The target is a BrnT family toxin from Oligoflexus.

Target sequence: MQFSWDDSKNKANQEKHGLSFEDVIPVFSDEWSIVRPDPDHTEERWVILGTARYLVVVVAVYSYRDDIIRIISARKATAKERRSYEEK

Starting minibinder sequence: MSAEEELEELMKRVPPKYVKAFRERFEALKPYMDLEQVIDGLKYYSDPEDQGEVLMQALVIAARRRRRAQ

This is the structural model for those sequences.
Amino acid sequence: MQFSWDDSKNKANQEKHGLSFEDVIPVFSDEWSIVRPDPDHTEERWVILGTARYLVVVVAVYSYRDDIIRIISARKATAKERRSYEEK
Amino acid sequence: MSAEEELEELMKRVPPKYVKAFRERFEALKPYMDLEQVIDGLKYYSDPEDQGEVLMQALVIAARRRRRAQ
Repeated sequence: MQFSWDDSKNKANQEKHGLSFEDVIPVFSDEWSIVRPDPDHTEERWVILGTARYLVVVVAVYSYRDDIIRIISARKATAKERRSYEEK
Repeated sequence: MSAEEELEELMKRVPPKYVKAFRERFEALKPYMDLEQVIDGLKYYSDPEDQGEVLMQALVIAARRRRRAQ
């Protein structure tokens, strides 16, 4: 499984949310992650809620094609989202 | 310094509500916990609320590992 992203979006995400996309990668190996479709008419995107590096729970938006995960954005989960994740 | 001693030192700066909740479950879940991962998380964050959430997430992961081992 390979990962890609736009470097300028990764930089912006670090400035805005304090999260690099590198730190998000472990979410995609999280057995207890929660995945749902992102309703976007232009391309197929997904939202994943799971544990990232340093034990932070995050919500990430990604697309998946040809065994490549493209990370689009990521943020820390809200308290409500963490509770939903923790109940699994 | 042992991992457990280092964890105790790092927890001194974490808000008491998180430390109390963590201690209530720590001994039962310790065999399923990666203490170095917890220590790394506590060192990474400077915001006390984030540090508290590291402790809570450590409990969640350990509890899941325990259930899987059953």

All structures and binding effects described here were computed, not measured.

## Trial 1: position 53

The first mutation put phenylalanine in place of the binder's Glu53, a helix 4 residue that lay against the target's Arg82 and formed a salt bridge with it. Predicted affinity decreased. The complex could not be modelled reliably, but losing the charge partner for Arg82 is a plausible cause.

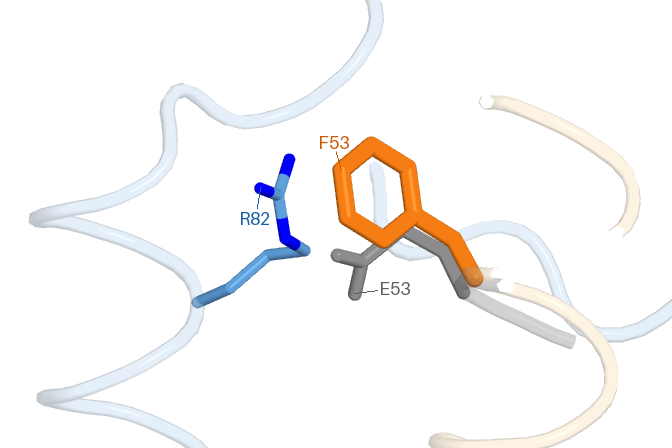
Phenylalanine in place of Glu53 near the target's Arg82, with the old side chain gray, the new one orange and target residues blue. These views use one predicted model apiece and draw its polar contacts as dashes; the text goes by what most predictions agree on, which may be fewer bonds.

## Trial 2: position 50

Tyrosine in place of Asp50 changed a helix 4 residue that formed a salt bridge with the target's Lys76. The modelled interaction got weaker. The ring touched the target's Leu19, Val56 and Lys76, and the tyrosine hydrogen-bonded to the His17 backbone. These gains apparently did not repay the lost salt bridge. The binder's Arg67 also lost its hydrogen bond to the target's Lys88 backbone.

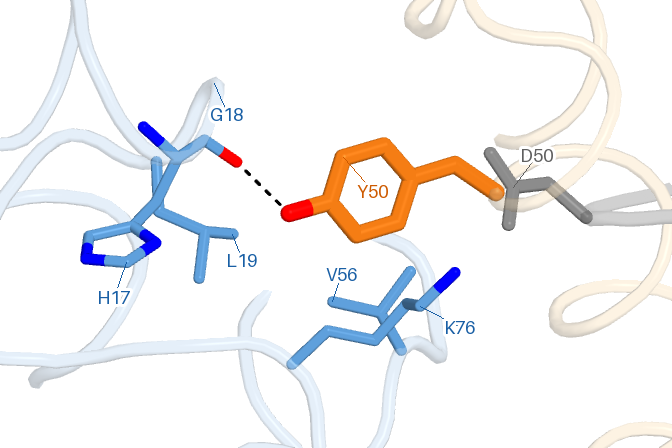
Tyrosine in place of Asp50, with the target's His17, Leu19, Val56 and Lys76.

## Trial 3: position 64

Arg64, on binder helix 4, rested against the target's Trp32 and Tyr85 and hydrogen-bonded to both the backbone and side chain of Tyr85. Methionine in its place was predicted to be strongly deleterious. No dependable binding mode emerged. Methionine is long and flexible too, which suggests that arginine's polar tip mattered.

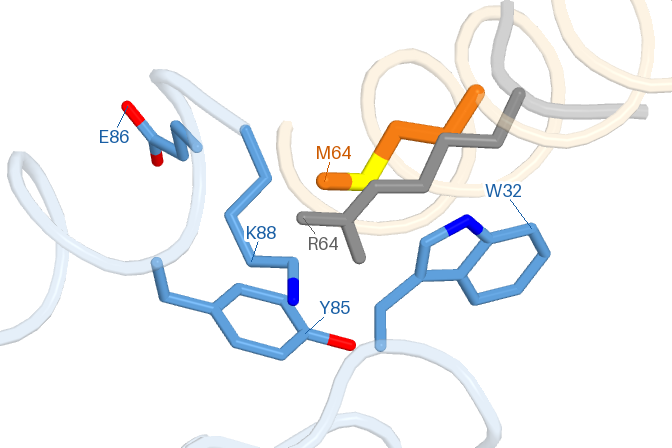
Methionine in place of Arg64, with the target's Trp32 and Tyr85.

## Trial 4: position 60

This trial put tyrosine in place of Val60, a helix 4 residue touching the target's Glu86. Predicted affinity fell, and the binder's placement became uncertain. The space beside the target helix may suit only a compact side chain.

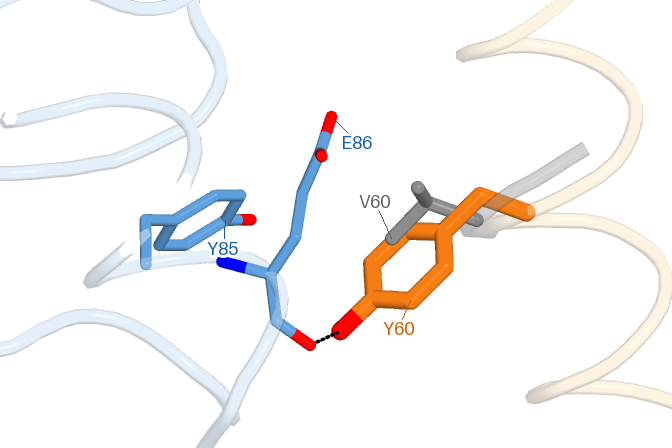
Tyrosine in place of Val60, with the target's Tyr85 and Glu86.

## Trial 5: position 64

Tyrosine was tried in place of Arg64, the binder's contact with the target's Trp32 and hydrogen-bond partner for Tyr85. The modelled interaction got much weaker, with no trustworthy structure. Like methionine, tyrosine lacks the charged guanidinium group, and its hydroxyl was presumably no substitute.

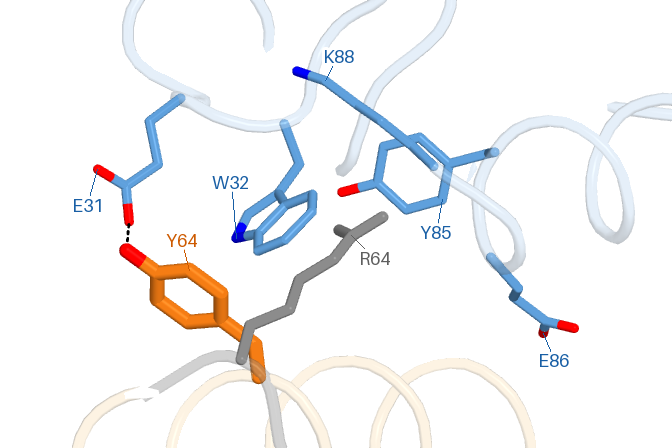
Tyrosine in place of Arg64, with the target's Glu31, Trp32 and Tyr85.

## Trial 6: position 50

Arginine in place of Asp50 reversed the charge of the binder residue paired with the target's Lys76. Predicted affinity decreased sharply, and the arrangement of the chains was unresolved. Repulsion from Lys76 could explain why this fared worse than neutral tyrosine.

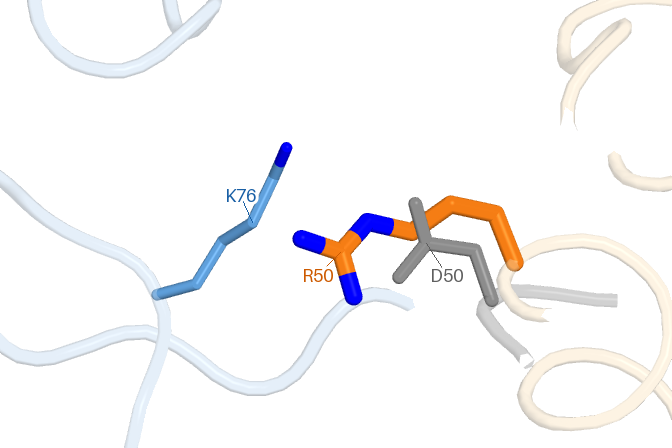
Arginine in place of Asp50, with the target's Lys76.

## Trial 7: position 45

Tyr45, in a binder loop, leaned on the target's Tyr54 and Val56. With lysine in its place, the modelled interaction became far weaker. The model was too uncertain to show new contacts. A flexible, charged chain probably covers this largely nonpolar patch less well than a ring.

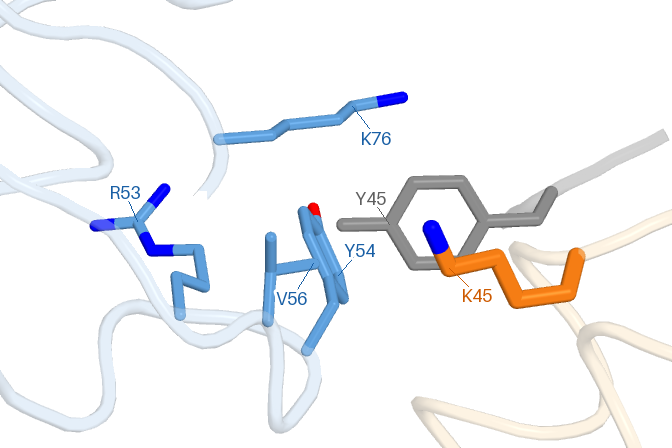
Lysine in place of Tyr45, with the target's Arg53, Tyr54, Val56 and Lys76.

## Trial 8: position 40

Next came tyrosine in place of Asp40, on binder helix 3, which only grazed the target's Tyr54. The mutation was predicted to be highly deleterious and left the docking in doubt. So slight an original contact does not explain the loss, though the ring may have crowded the target's loop.

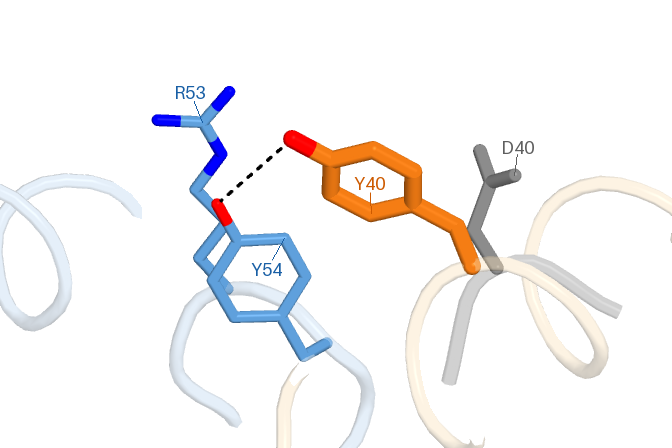
Tyrosine in place of Asp40, with the target's Arg53 and Tyr54.

## Trial 9: position 41

The neighbouring Gly41 also made only marginal contact with the target's Tyr54. Aspartate in its place produced a large decrease in predicted affinity, without a credible model of the complex. Glycine may allow a close approach that leaves no room for a charged side chain.

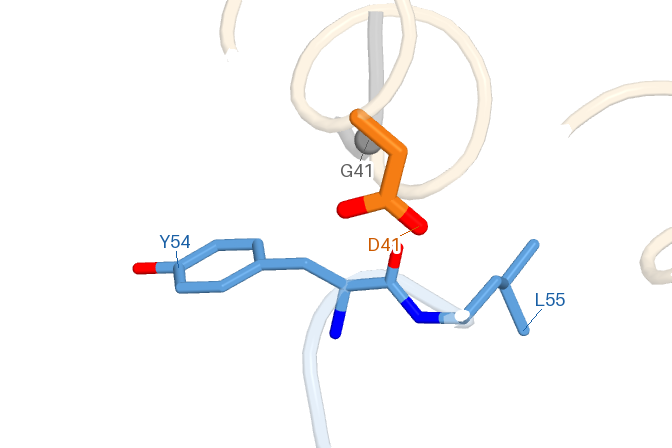
Aspartate in place of Gly41, with the target's Tyr54 and Leu55.

## Trial 10: position 57

The binder's Gln57, on helix 4, hydrogen-bonded to the target's Thr51 and sat against Leu55 and Val57, all strand residues. Tyrosine in its place made the modelled interaction much weaker. No reliable geometry was obtained, but a rigid ring may be too bulky here.

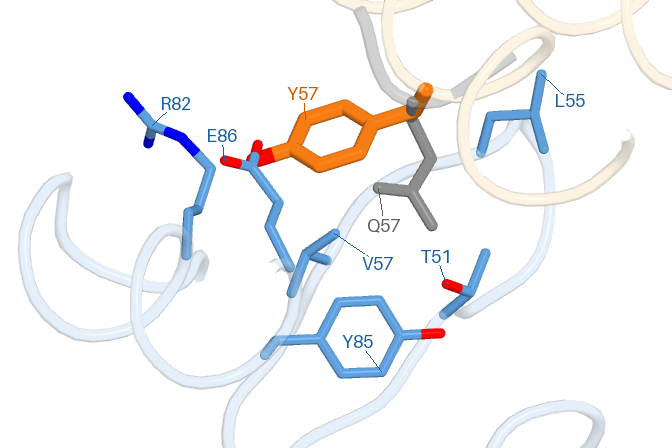
Tyrosine in place of Gln57, with the target's Thr51, Leu55 and Val57.

## Trial 11: position 57

Methionine in place of Gln57 offered a flexible, nonpolar chain to the target's Thr51, Leu55 and Val57. Predicted affinity decreased. Methionine kept Val57 but left Thr51 and Leu55, touching Tyr85 and Glu86 instead. Elsewhere, the binder's Asp50 lost its salt bridge to Lys76, Tyr45 came off the target's Tyr54, and Glu53 stopped packing against Arg82. The unbranched chain may have shifted how the binder sat.

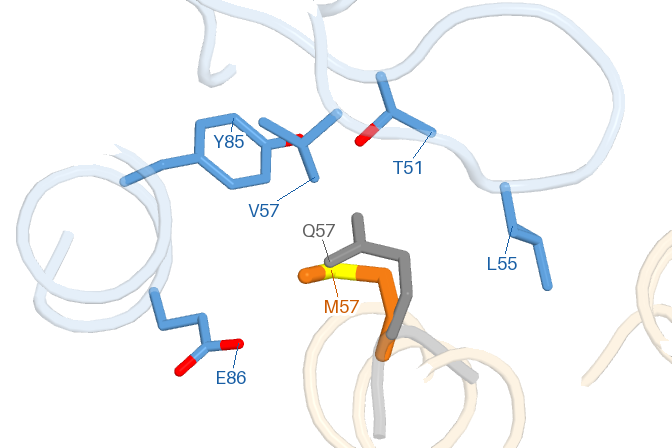
Methionine in place of Gln57, with the target's Thr51, Leu55, Val57, Tyr85 and Glu86.

## Trial 12: position 44

This mutation put histidine in place of Tyr44, a helix 3 residue resting on the target's Tyr54. The modelled interaction got much stronger, and this design became the baseline. His44 still touched Tyr54, while the binder's Tyr45 lost contact with the target's Val56 and Arg67 lost its bond to the Lys88 backbone. The smaller ring may fit more easily, but the contacts do not explain the gain.

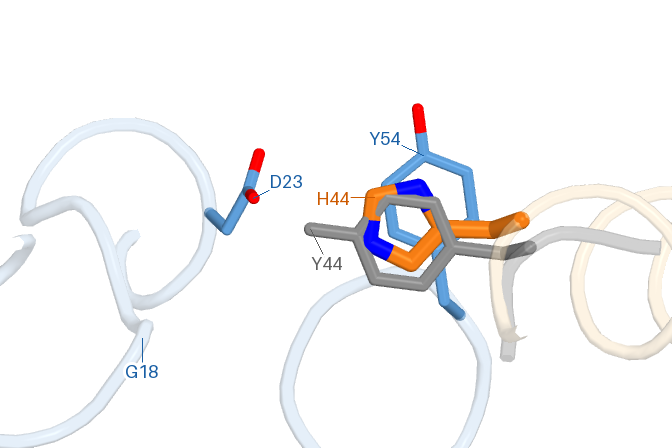
Histidine in place of Tyr44, with the target's Gly18, Asp23 and Tyr54.

## Trial 13: position 60

On the His44 baseline, arginine was tested in place of Val60, which touched the target's Glu86. It was predicted to be strongly deleterious. Arg60 kept that contact and added a salt bridge to Glu86, but the binder's Gln57 came away from the target's Val57. As with tyrosine, extra bulk probably disturbed the fit, outweighing the favourable charge.

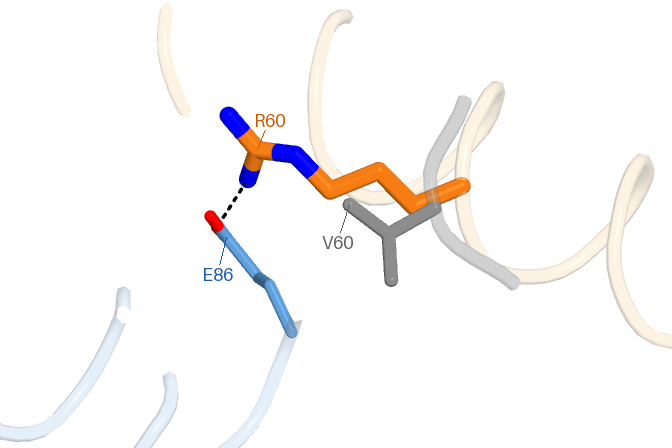
Arginine in place of Val60, with the target's Glu86.

## Trial 14: position 57

Leucine went in place of Gln57, which in this baseline touched the target's Leu55 and Val57 without bonding to Thr51. Predicted affinity increased greatly, and the mutation joined His44 in the baseline. Leu57 contacted the target's Leu55, Val56 and Val57. The binder's Tyr45 gained a hydrogen bond to the target's Tyr54 backbone, while Glu53 stopped packing against Arg82 but kept the salt bridge. Leucine's compact, branched shape likely suits this hydrophobic strand better than methionine or tyrosine, although those were tested before His44 was present.

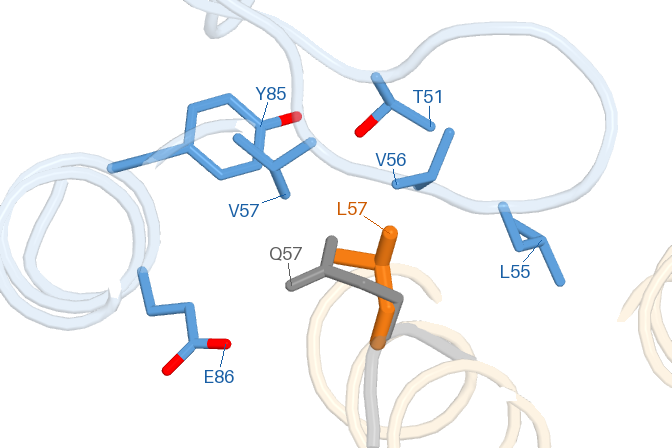
Leucine in place of Gln57, with the target's Leu55, Val56 and Val57.

## Trial 15: position 45

Histidine was tried in place of Tyr45, which now touched the target's Tyr54 and hydrogen-bonded to its backbone. The mutation was predicted to be neutral, so Tyr45 stayed. His45 preserved the hydrogen bond but rested on the target's Val56 instead. The binder's Glu53 regained its packing against Arg82, and Arg67 its bond to the Lys88 backbone. Either ring seems adequate here, unlike the lysine tried on the starting design.

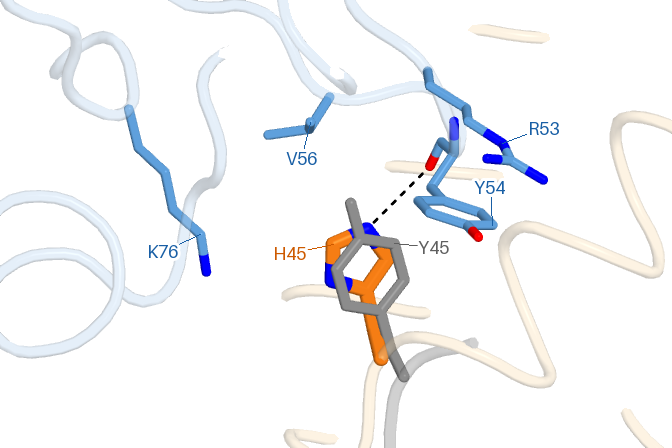
Histidine in place of Tyr45, with the target's Tyr54 and Val56.

## Trial 16: position 37

Glutamate in place of Gln37 added a charge to a helix 3 residue lying against the target's Leu55. Predicted affinity was essentially unchanged, and the baseline kept Gln37. Glu37 made the same contact, which probably depends on the carbon chain the two residues share.

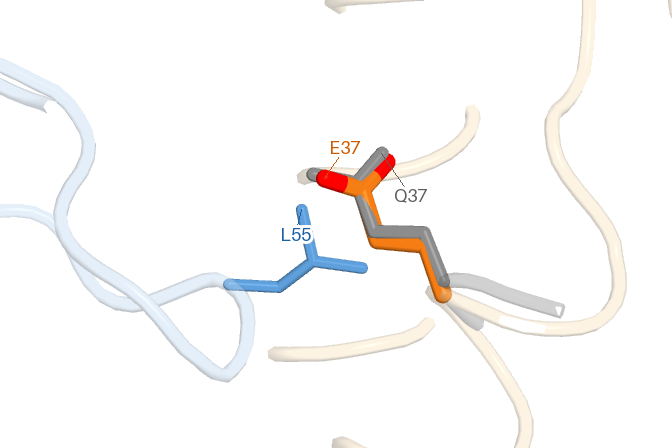
Glutamate in place of Gln37, with the target's Leu55.

## Trial 17: position 57

Tyrosine in place of Leu57 set a ring where the binder met the target's Leu55, Val56 and Val57. The modelled interaction weakened greatly, and the baseline was retained. The binder could not be placed with confidence, as in trial 10, again suggesting that the ring is too large.

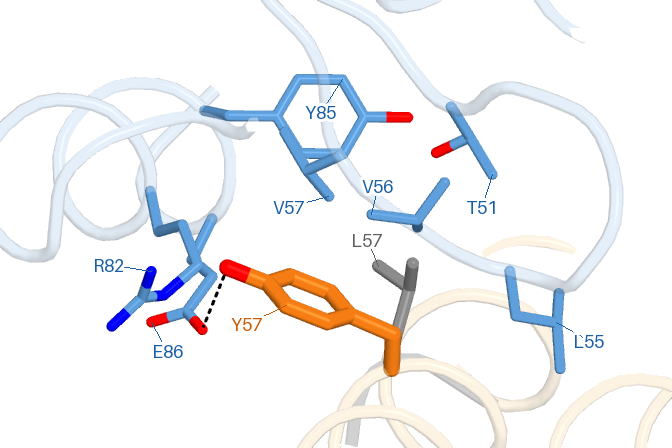
Tyrosine in place of Leu57, with the target's Leu55, Val56 and Val57.

## The final design

The best design carried histidine in place of Tyr44 and leucine in place of Gln57. Its predicted affinity was far higher than that of the start, and its interface was modelled with confidence.

Final sequence: MSAEEELEELMKRVPPKYVKAFRERFEALKPYMDLEQVIDGLKHYSDPEDQGEVLMLALVIAARRRRRAQ

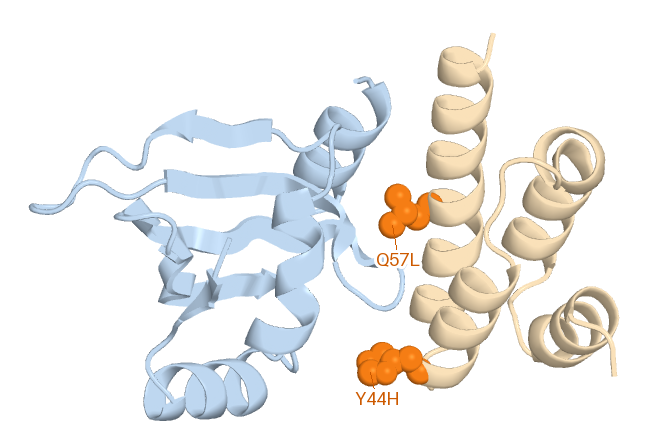
The final complex, with the target pale blue, the binder pale orange and the changed side chains as orange spheres.

## What the target wants from a binder

The predictions favoured covering the target's Leu55, Val56 and Val57 with a branched, nonpolar residue, leucine at binder position 57, with the binder's Val54 and Gln37 (or glutamate) also against Leu55. Beside the target's Tyr54, they favoured histidine at binder position 44 and either tyrosine or histidine at 45.

Around this patch, they favoured keeping the binder's Asp50 and Glu53 opposite the target's Lys76 and Arg82, compact Val60 against Glu86, and Arg64 against Trp32 and Tyr85. The binder's Arg68 also paired with the target's Glu31, but was never varied.

The predictions disfavoured tyrosine at binder positions 40, 57 and 60, methionine at 57, arginine at 60, aspartate at 41 and lysine at 45, along with every tested replacement of Asp50, Glu53 or Arg64. Shape appeared to matter more than added contacts, since even a new salt bridge could accompany weaker predicted binding.